Tuning a nanobody against the acetylase RimI

The target is the bacterial ribosomal protein S18 acetylase RimI: MTAIQLAQPRDAEAIAAFANGSFTHTFGHIYDPADLSTFLAGWNPPERVRAQIASDDHDVALVRNEAGAILGYIKMGPVDFELPAEQPTDNAVELHQLYVAEAAKGTGVAVALMEWGIAWARERASILYLTVFTENDRAQAFYRRYGFYDVGRNEFRVGNHIDEDRFFRLDL

The starting binder is a nanobody of 116 residues: QLQLVESGGGLVQAGGSLRLSCTASGSTGSMGWFRQGPGKEREFVAVIRRNGGRAYYVDSVKGRFTISRDNAKNTLYLQMNSLKSEDTAVYYCAAMGLGSDYFDYWGKGTRVTVSS

Modelled complex:
Amino acid sequence: MTAIQLAQPRDAEAIAAFANGSFTHTFGHIYDPADLSTFLAGWNPPERVRAQIASDDHDVALVRNEAGAILGYIKMGPVDFELPAEQPTDNAVELHQLYVAEAAKGTGVAVALMEWGIAWARERASILYLTVFTENDRAQAFYRRYGFYDVGRNEFRVGNHIDEDRFFRLDL
Amino acid sequence: QLQLVESGGGLVQAGGSLRLSCTASGSTGSMGWFRQGPGKEREFVAVIRRNGGRAYYVDSVKGRFTISRDNAKNTLYLQMNSLKSEDTAVYYCAAMGLGSDYFDYWGKGTRVTVSS
């Protein structure tokens, strides 16, 4: 069984570095290097991550290997994006980030974090939202297995580059 | 605007104790203590959530410092025991607004000096 731990404020730097490394590994070739650098500097600065760990409305959880290295993490919190007008925001929460190290893919880490996140959401809301890149078929398939479904288009900006994401919804 | 006022700082001998207080002018989300020693960057010390009372500490103070809050009085406390010279710093109270995930509000600080 994969052991999940709540993040501590002292983990903020490691989580920020893991998040930036994971994004760069997966998407870094798509973007101009200057745009990517600017985006990453503002995306998960350690002080922001530390504050979110301390926030009443967020929880961050992670999985480590025996050496203490992060294999993956999940950040849960309130809905922080602009949904289509017909989508309810009352009694809803958001999966903000779910990242798993390449070496840990297919080992059950993503499943464990996702199940933890769904349990977290059930205690707090009746709807769970997330966004997923339109071209990320693997992630979309993963989320659909849990019952998520597409409810509309979202724009994701990295500098001057605009990507299309999809809003996914899970009824809890 | 939410205001934070610290008190309780002072001079204490190593091994001694102090209790810091911080009164907020209204309701807050999470509240915490940060400190800045001479010539050093400000560092996280402790934080406590409004709901459920979950608290976090930097490793160097764990077991010696206790953070607590009284939501009815809008007051945050830091009980500092077994003080060391390395705890010498200006201690700042910080708070999030309700529903916030960001420390938007800061006090002016209270000085703690630990003498050997």
């Amino acid at each position: 069984m994969t052991a999940i731990q709540l993040a501590q404020p002292r983990d903020a730097e490691a989580i920020a570095a893991f998040a930036n490394g994971s994004f760069t590994h997966t998407f870094g070739h798509i973007y101009d290097p200057a745009d990517l650098s600017t985006f990453l500097a503002g995306w998960n600065p350690p002080e922001r991550v530390r504050a979110q760990i301390a926030s009443d409305d967020h929880d961050v959880a992670l999985v480590r290997n025996e050496a203490g290295a992060i294999l993956g993490y999940i950040k849960m919190g309130p809905v922080d994006f602009e949904l289509p007008a017909e989508q309810p925001t009352d009694n809803a929460v958001e999966l903000h980030q779910l990242y798993v190290a390449e070496a840990a893919k297919g080992t059950g880490v993503a499943v464990a974090l996702m199940e933890w996140g769904i349990a977290w959401a059930r205690e707090r809301a009746s709807i769970l939202y997330l966004t997923v890149f339109t071209e990320n078929d693997r992630a979309q398939a993963f989320y659909r297995r849990y019952g998520f479904y597409d409810v509309g288009r979202n724009e994701f900006r990295v500098g001057n580059h605009i990507d299309e994401d999809r809003f996914f919804r899970l009824d809890l | 605007q939410l205001q934070l006022v610290e008190s309780g700082g002072g001079l204490v001998q190593a091994g001694g104790s102090l209790r810091l207080s911080c009164t907020a002018s209204g309701s807050t989300g999470s509240m915490g203590w940060f400190r800045q020693g001479p010539g050093k960057e400000r560092e996280f010390v402790a934080v406590i959530r409004r709901n459920g009372g979950r608290a976090y500490y930097v490793d160097s103070v764990k077991g010696r410092f206790t953070i607590s809050r009284d939501n009815a009085k809008n007051t945050l406390y830091l009980q500092m025991n077994s003080l060391k010279s390395e705890d010498t710093a200006v201690y700042y109270c910080a708070a999030m607004g309700l529903g916030s995930d960001y420390f938007d509000y800061w006090g002016k600080g209270t000085r703690v000096t630990v003498s050997s």

The site on RimI centres on a helix carrying R48 and R50 through A54, the following loop from S55 to H58, and the strand residue D59. Nearby, the target's L6, Q8, P9 and R10 complete the surface. Residues are numbered sequentially along each chain, without an antibody numbering scheme.

All structures and binding outcomes here are computed predictions, and none comes from an experiment. Each candidate adds mutations to the best nanobody so far, called the reference.

Candidate 1. Problem: What does G29D do in the binder's CDR1 loop, where glycine only grazes target D56? Solution: It is predicted to destabilize the complex, and no reliable binding pose emerges. The added negative charge may be repelled by target D56 and D57.

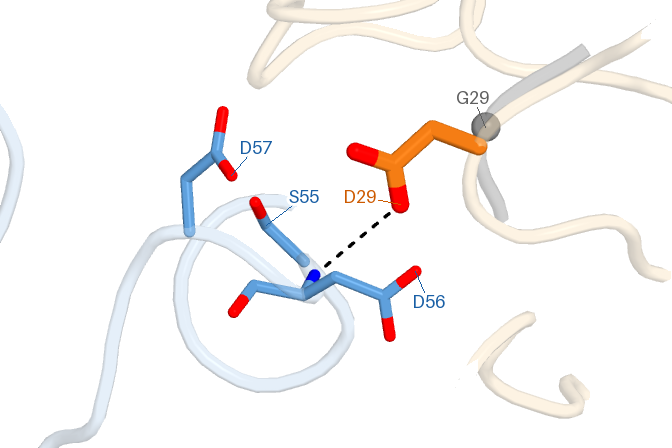
G29D beside target S55, D56 and D57, with the old residue gray, the new one orange and the target's residues blue. Only one of the repeated predictions is pictured each time, with dashes for its possible hydrogen bonds; some don't hold up in repeat predictions, and the text doesn't count them.

Candidate 2. Problem: In CDR2, binder R54 forms a salt bridge with target D59, so how does R54N fare? Solution: The modelled interaction gets much weaker, and the nanobody's placement becomes uncertain. Asparagine is shorter and neutral, making loss of the charge pair the likely cause.

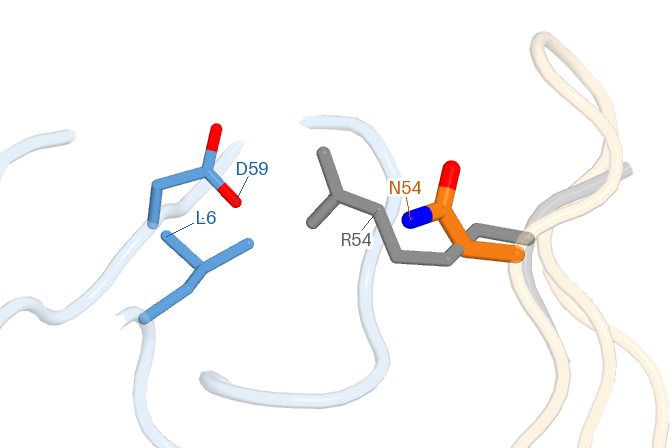
R54N with target L6 and D59.

Candidate 3. Problem: What follows from D104Q in CDR3, where the aspartate has no steady contact with RimI? Solution: The mutation is predicted to destabilize the complex greatly, leaving no dependable pose. Direct contacts do not explain this, though the negative charge might help organize the binder's own loop.

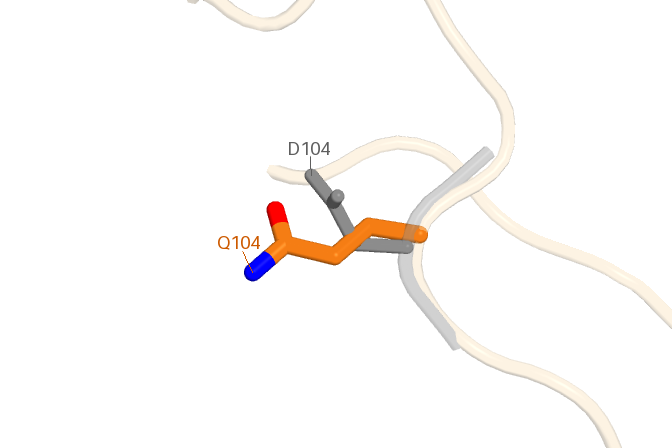
D104Q overlaid on the reference pose, with no target residue close enough to draw.

Candidate 4. Problem: Binder S100, also in CDR3, just brushes target S55. What happens with S100K? Solution: A much weaker modelled interaction results, with no clear docking arrangement. A long, positively charged side chain may be hard to accommodate at this point in the loop.

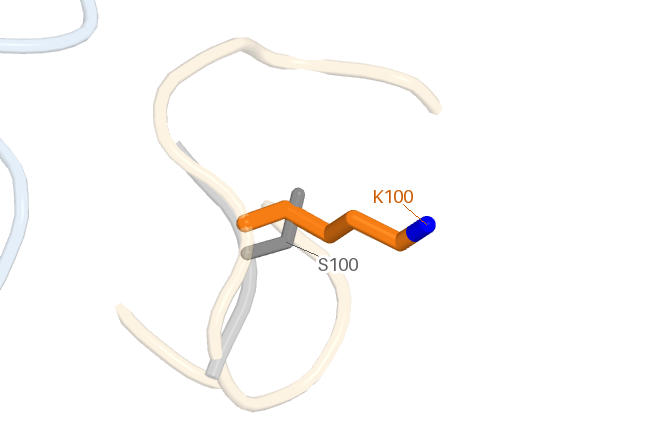
S100K placed on the reference pose, with no target residue in drawing range.

Candidate 5. Problem: How do R50K and R54H work together, given that binder R50 hydrogen-bonds through its backbone to target D56 and binder R54 pairs with target D59? Solution: They are predicted to destabilize the complex severely, and the new contacts cannot be trusted. Lysine could in principle keep a backbone bond, so the mostly neutral histidine is the likelier suspect, but the effects are not separated.

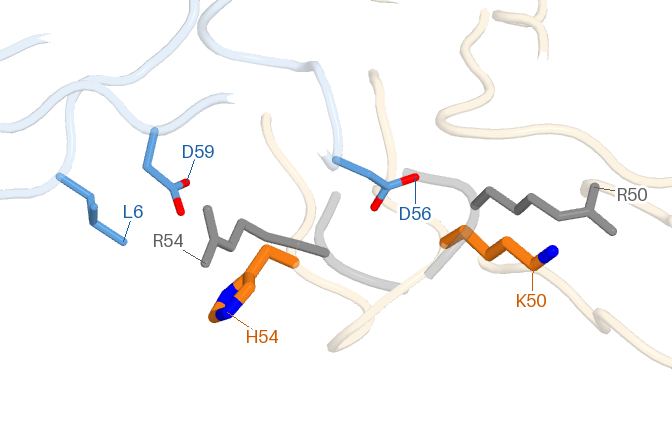
R50K and R54H near target L6, D56 and D59.

Candidate 6. Problem: What comes of N51S with G99L? Binder N51 rests against target D56 and makes a backbone hydrogen bond to it, while binder G99 skims target D57. Solution: The modelled interaction weakens sharply, with no settled pose. Serine may offer too little packing surface, or leucine may strain a loop that needs glycine's flexibility.

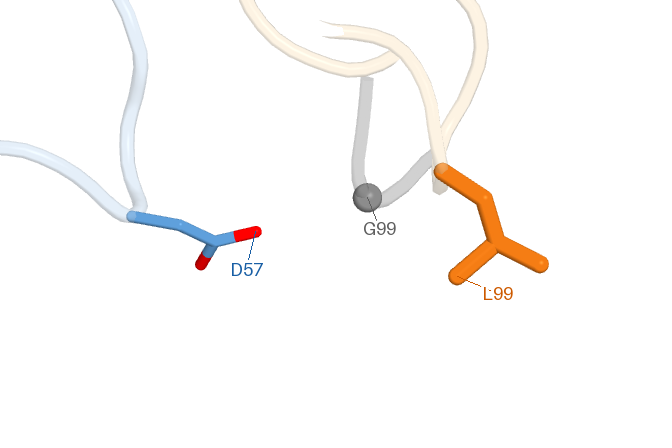
G99L overlaid on the reference pose beside target D57.

Candidate 7. Problem: What if R50D and D101R reverse two binder charges? The old arginine's backbone bonds to target D56, and the old aspartate forms a salt bridge with target R48, hydrogen-bonds to target Q52, and lies against target Q52 and H58. Solution: The pair is predicted to destabilize the complex heavily, and its geometry is unresolved. Either mutation could introduce repulsion, with aspartate facing target D56 and arginine facing target R48.

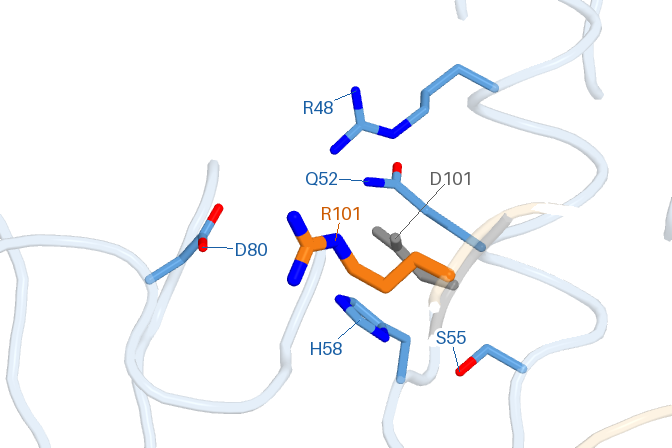
D101R on the reference pose, among target R48, Q52, S55, H58 and D80.

Candidate 8. Problem: How does the binder respond to R49T plus D101E? Its R49 hydrogen-bonds to the backbone of target I53, A54, S55 and H58, leans on target S55 and D56, and pairs with target D59. Its D101 engages target R48, Q52 and H58. Solution: The modelled interaction becomes far weaker, without a credible pose. Threonine probably cannot replace arginine's reach and charge, and the longer glutamate may also fit poorly.

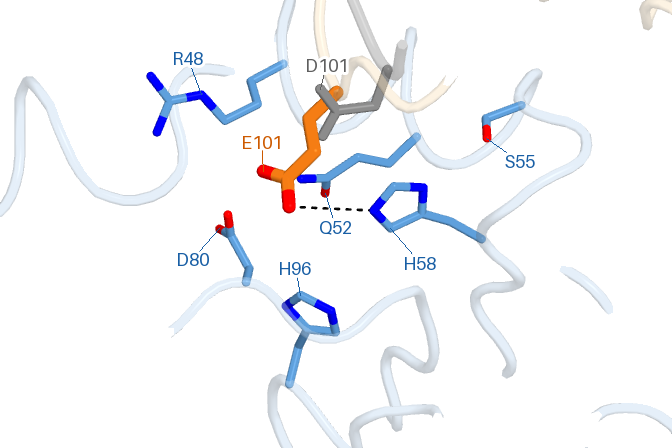
D101E with target residues including R48, Q52, S55 and H58.

Candidate 9. Problem: What does R54Y do, putting an aromatic ring in place of the binder's salt bridge to target D59? Solution: It is predicted to destabilize the complex, though less drastically than R54N. The pose is uncertain, but tyrosine might recover some packing while still lacking the positive charge.

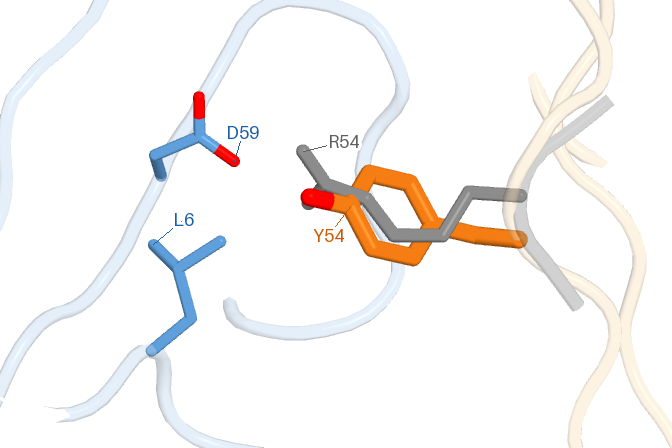
R54Y next to target L6 and D59.

Candidate 10. Problem: Binder V47, just before CDR2, sits against target A54, and binder R54 pairs with target D59. What is the effect of V47L with R54N? Solution: The modelled interaction gets much weaker, and no placement is convincing. R54N alone has a similarly large effect, so this says little about the leucine.

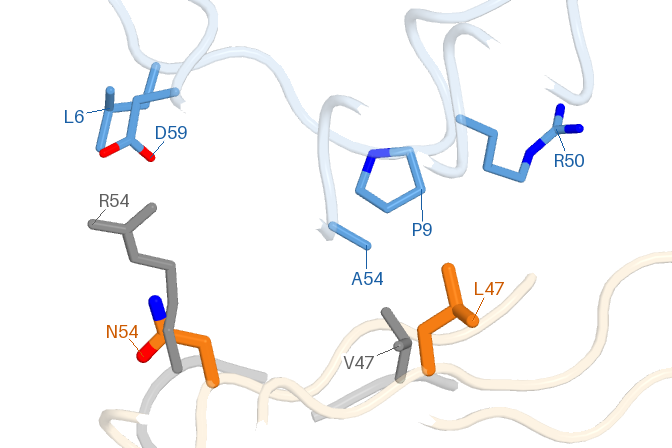
V47L and R54N with target L6, P9, R50, A54 and D59.

Candidate 11. Problem: In CDR1, binder S30 hydrogen-bonds to the backbone of target A54, so how does S30N compare? Solution: This exchange is predicted to destabilize the complex strongly, leaving the binding mode undefined. Both residues are polar, but the larger amide may not fit where serine's hydroxyl does.

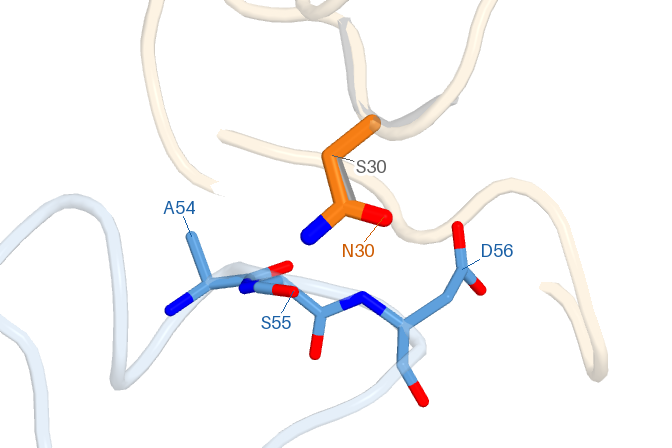
S30N superimposed on the reference pose near target A54, S55 and D56.

Candidate 12. Problem: What happens when S30Y replaces the serine bonded to target A54, and R49K replaces the arginine that engages the target's backbone and D59? Solution: The modelled interaction is far weaker, and no trustworthy pose is found. Tyrosine may crowd the site, and lysine lacks arginine's broad array of hydrogen-bond donors. Either could be responsible.

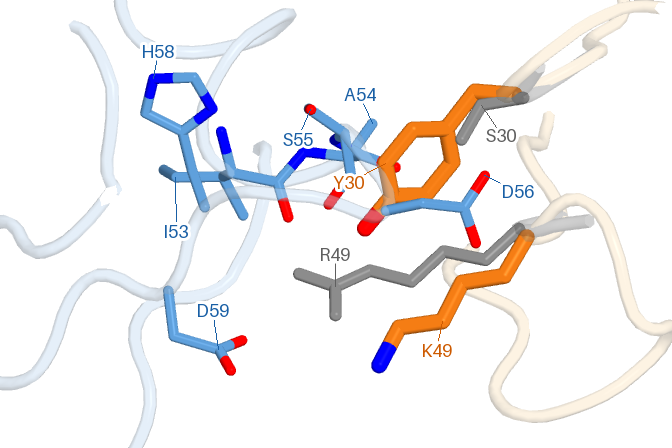
R49K and S30Y on the reference pose, with target I53, A54, S55, D56, H58 and D59.

Candidate 13. Problem: What does V47L do alone, lengthening the binder side chain that touches target A54? Solution: It is predicted to stabilize the complex greatly, and this candidate replaces the starting design as the reference. Leucine keeps the contact with target A54 and also reaches target P9. Binder Y56 leaves target Q8, settles against target A54 and hydrogen-bonds to the backbone of target I53, while binder M96 loses touch with target A54. The extra carbon probably fills a hydrophobic gap, a benefit that does not offset R54N in candidate 10.

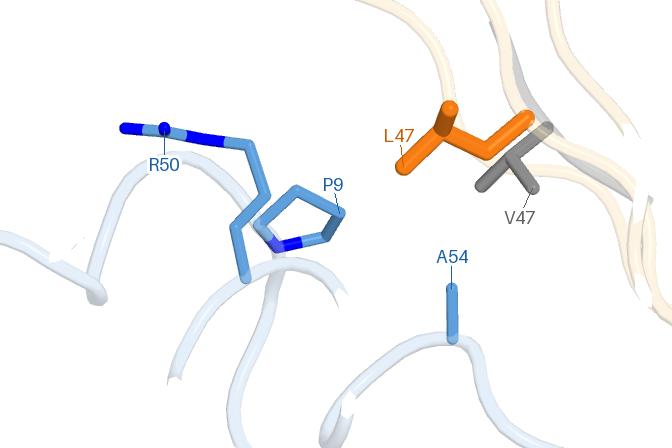
V47L with target P9, R50 and A54.

Candidate 14. Problem: Neither A55 nor D104 of the binder steadily touches RimI, so what do A55T and D104E change? Solution: The modelled interaction gets stronger, and both mutations join the reference. Neither new residue makes a steady target contact, but the backbone of binder S100 now hydrogen-bonds to target S55, and binder Y102 comes away from target R48. The benefit seems indirect and cannot be assigned to either mutation. Unlike the earlier glutamine, glutamate preserves the charge at position 104.

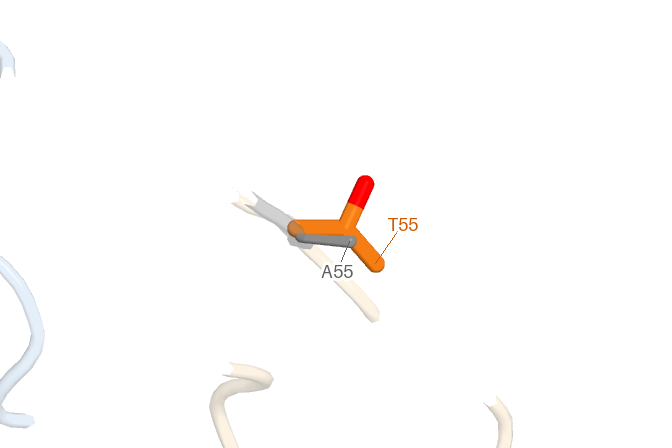
A55T, with no target residue near enough to show.

Candidate 15. Problem: How do L47T and S100N fare, altering the leucine against target P9 and A54 and the serine whose backbone bonds to target S55? Solution: Together they are predicted to destabilize the complex severely, with no reliable structure to inspect. The shorter, more polar threonine probably gives up leucine's packing, and asparagine may add unwelcome bulk to CDR3.

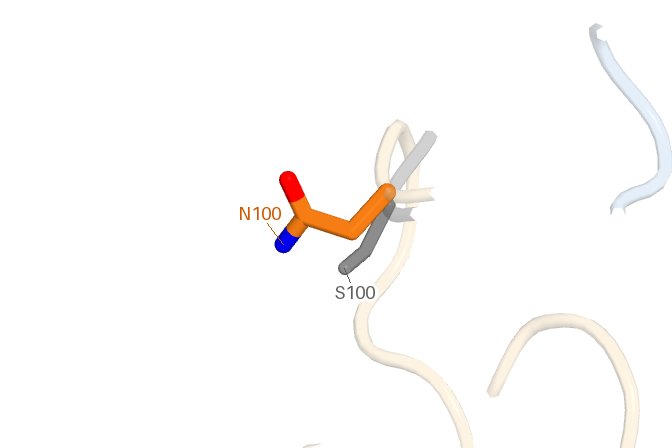
S100N laid over the reference pose, with no target residue within drawing distance.

Candidate 16. Problem: What results from G52N with S100G, when binder G52 has no steady target partner and binder S100 has its backbone bond to target S55? Solution: The pair is predicted to stabilize the complex and is carried into the reference. Binder N52 makes no lasting target contact, and G100 loses the hydrogen bond, only grazing target S55. The contacts do not explain the gain, although either mutation might favor a useful loop shape.

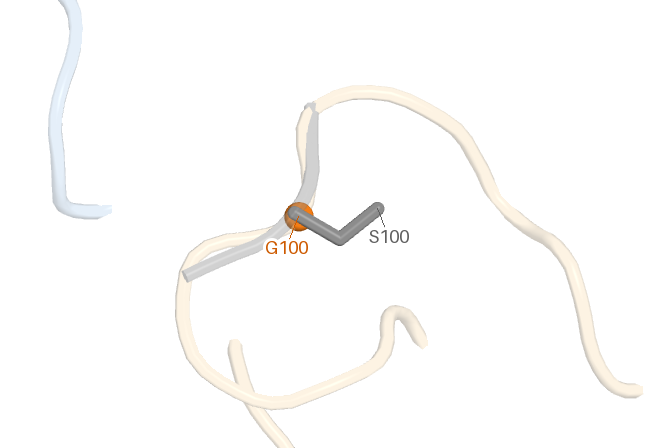
S100G, with no target residue close enough to appear.

Candidate 17. Problem: What if S30G and Y56F remove two binder hydroxyls? The serine bonds to the backbone of target A54, while the tyrosine bonds to that of target I53 and rests on target P9 and A54. Solution: The modelled interaction gets weaker, so the reference stands. Binder G30 scarcely reaches target A54, and F56 contacts target P9, I53 and A54 without the hydrogen bond. Binder R54 trades its salt bridge with target D59 for contact with target L6. Meanwhile, binder N51 gains a bond to the backbone of target D56, and binder M96 touches target A54 again. The lost polar contacts probably outweigh these gains, though neither mutation is tested alone.

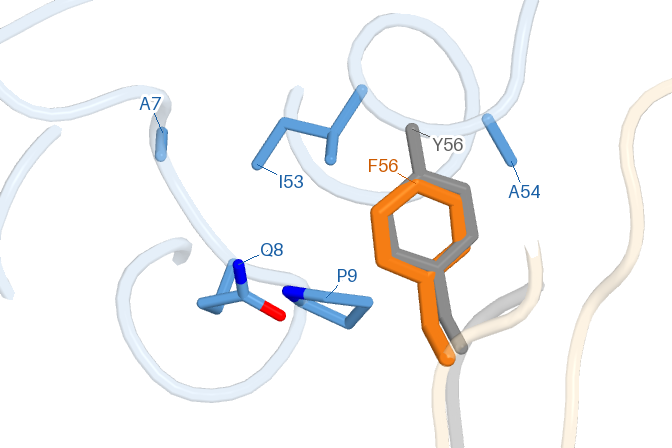
Y56F among target A7, Q8, P9, I53 and A54.

The best design overall is candidate 16, which carries V47L, G52N, A55T, S100G and D104E. Its modelled interaction is far stronger than that of the starting nanobody, and its interface is predicted with confidence.

Its sequence is: QLQLVESGGGLVQAGGSLRLSCTASGSTGSMGWFRQGPGKEREFVALIRRNNGRTYYVDSVKGRFTISRDNAKNTLYLQMNSLKSEDTAVYYCAAMGLGGDYFEYWGKGTRVTVSS

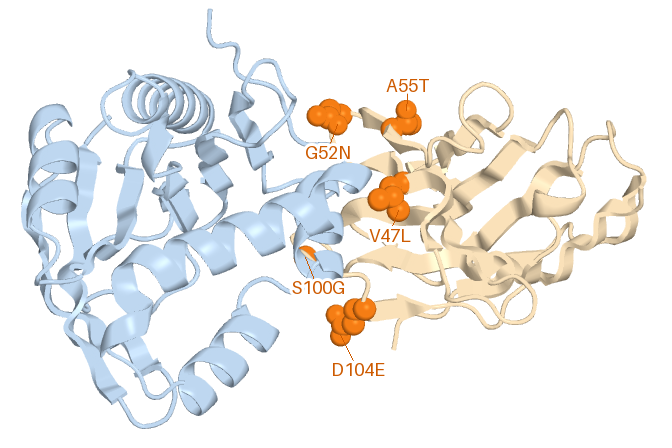
The final complex, with RimI pale blue, the nanobody pale orange and the side chains that differ from the start as orange spheres.

So what does RimI want from a binder? The predictions favor complementary charges around the site: arginines at binder positions 49 and 54 facing target D59, binder D101 facing target R48, and binder D59 facing target R10. They also favor hydrogen bonds to the target backbone where the helix ends, supplied by binder S30, R49 and Y56, while the backbone of binder R50 and N51 holds target D56.

For packing, the clearest predicted preference is leucine over valine at binder position 47, spanning target P9 and A54. Binder F44 and Y56 add aromatic contact with target P9, and binder M96 and F103 cover target A51. A small residue at binder position 100 and an acidic one at 104 also appear favored, although the gains there come from paired mutations.

The predictions argue against removing the charge at binder position 54 or 104, placing aspartate at 29 beside the target's acidic loop, or enlarging the side chain at 30 or 100. Changes to binder R49, R50, N51, Y56 and D101 are tried only in pairs, but each such pair weakens the modelled interaction, which favors keeping them as they are.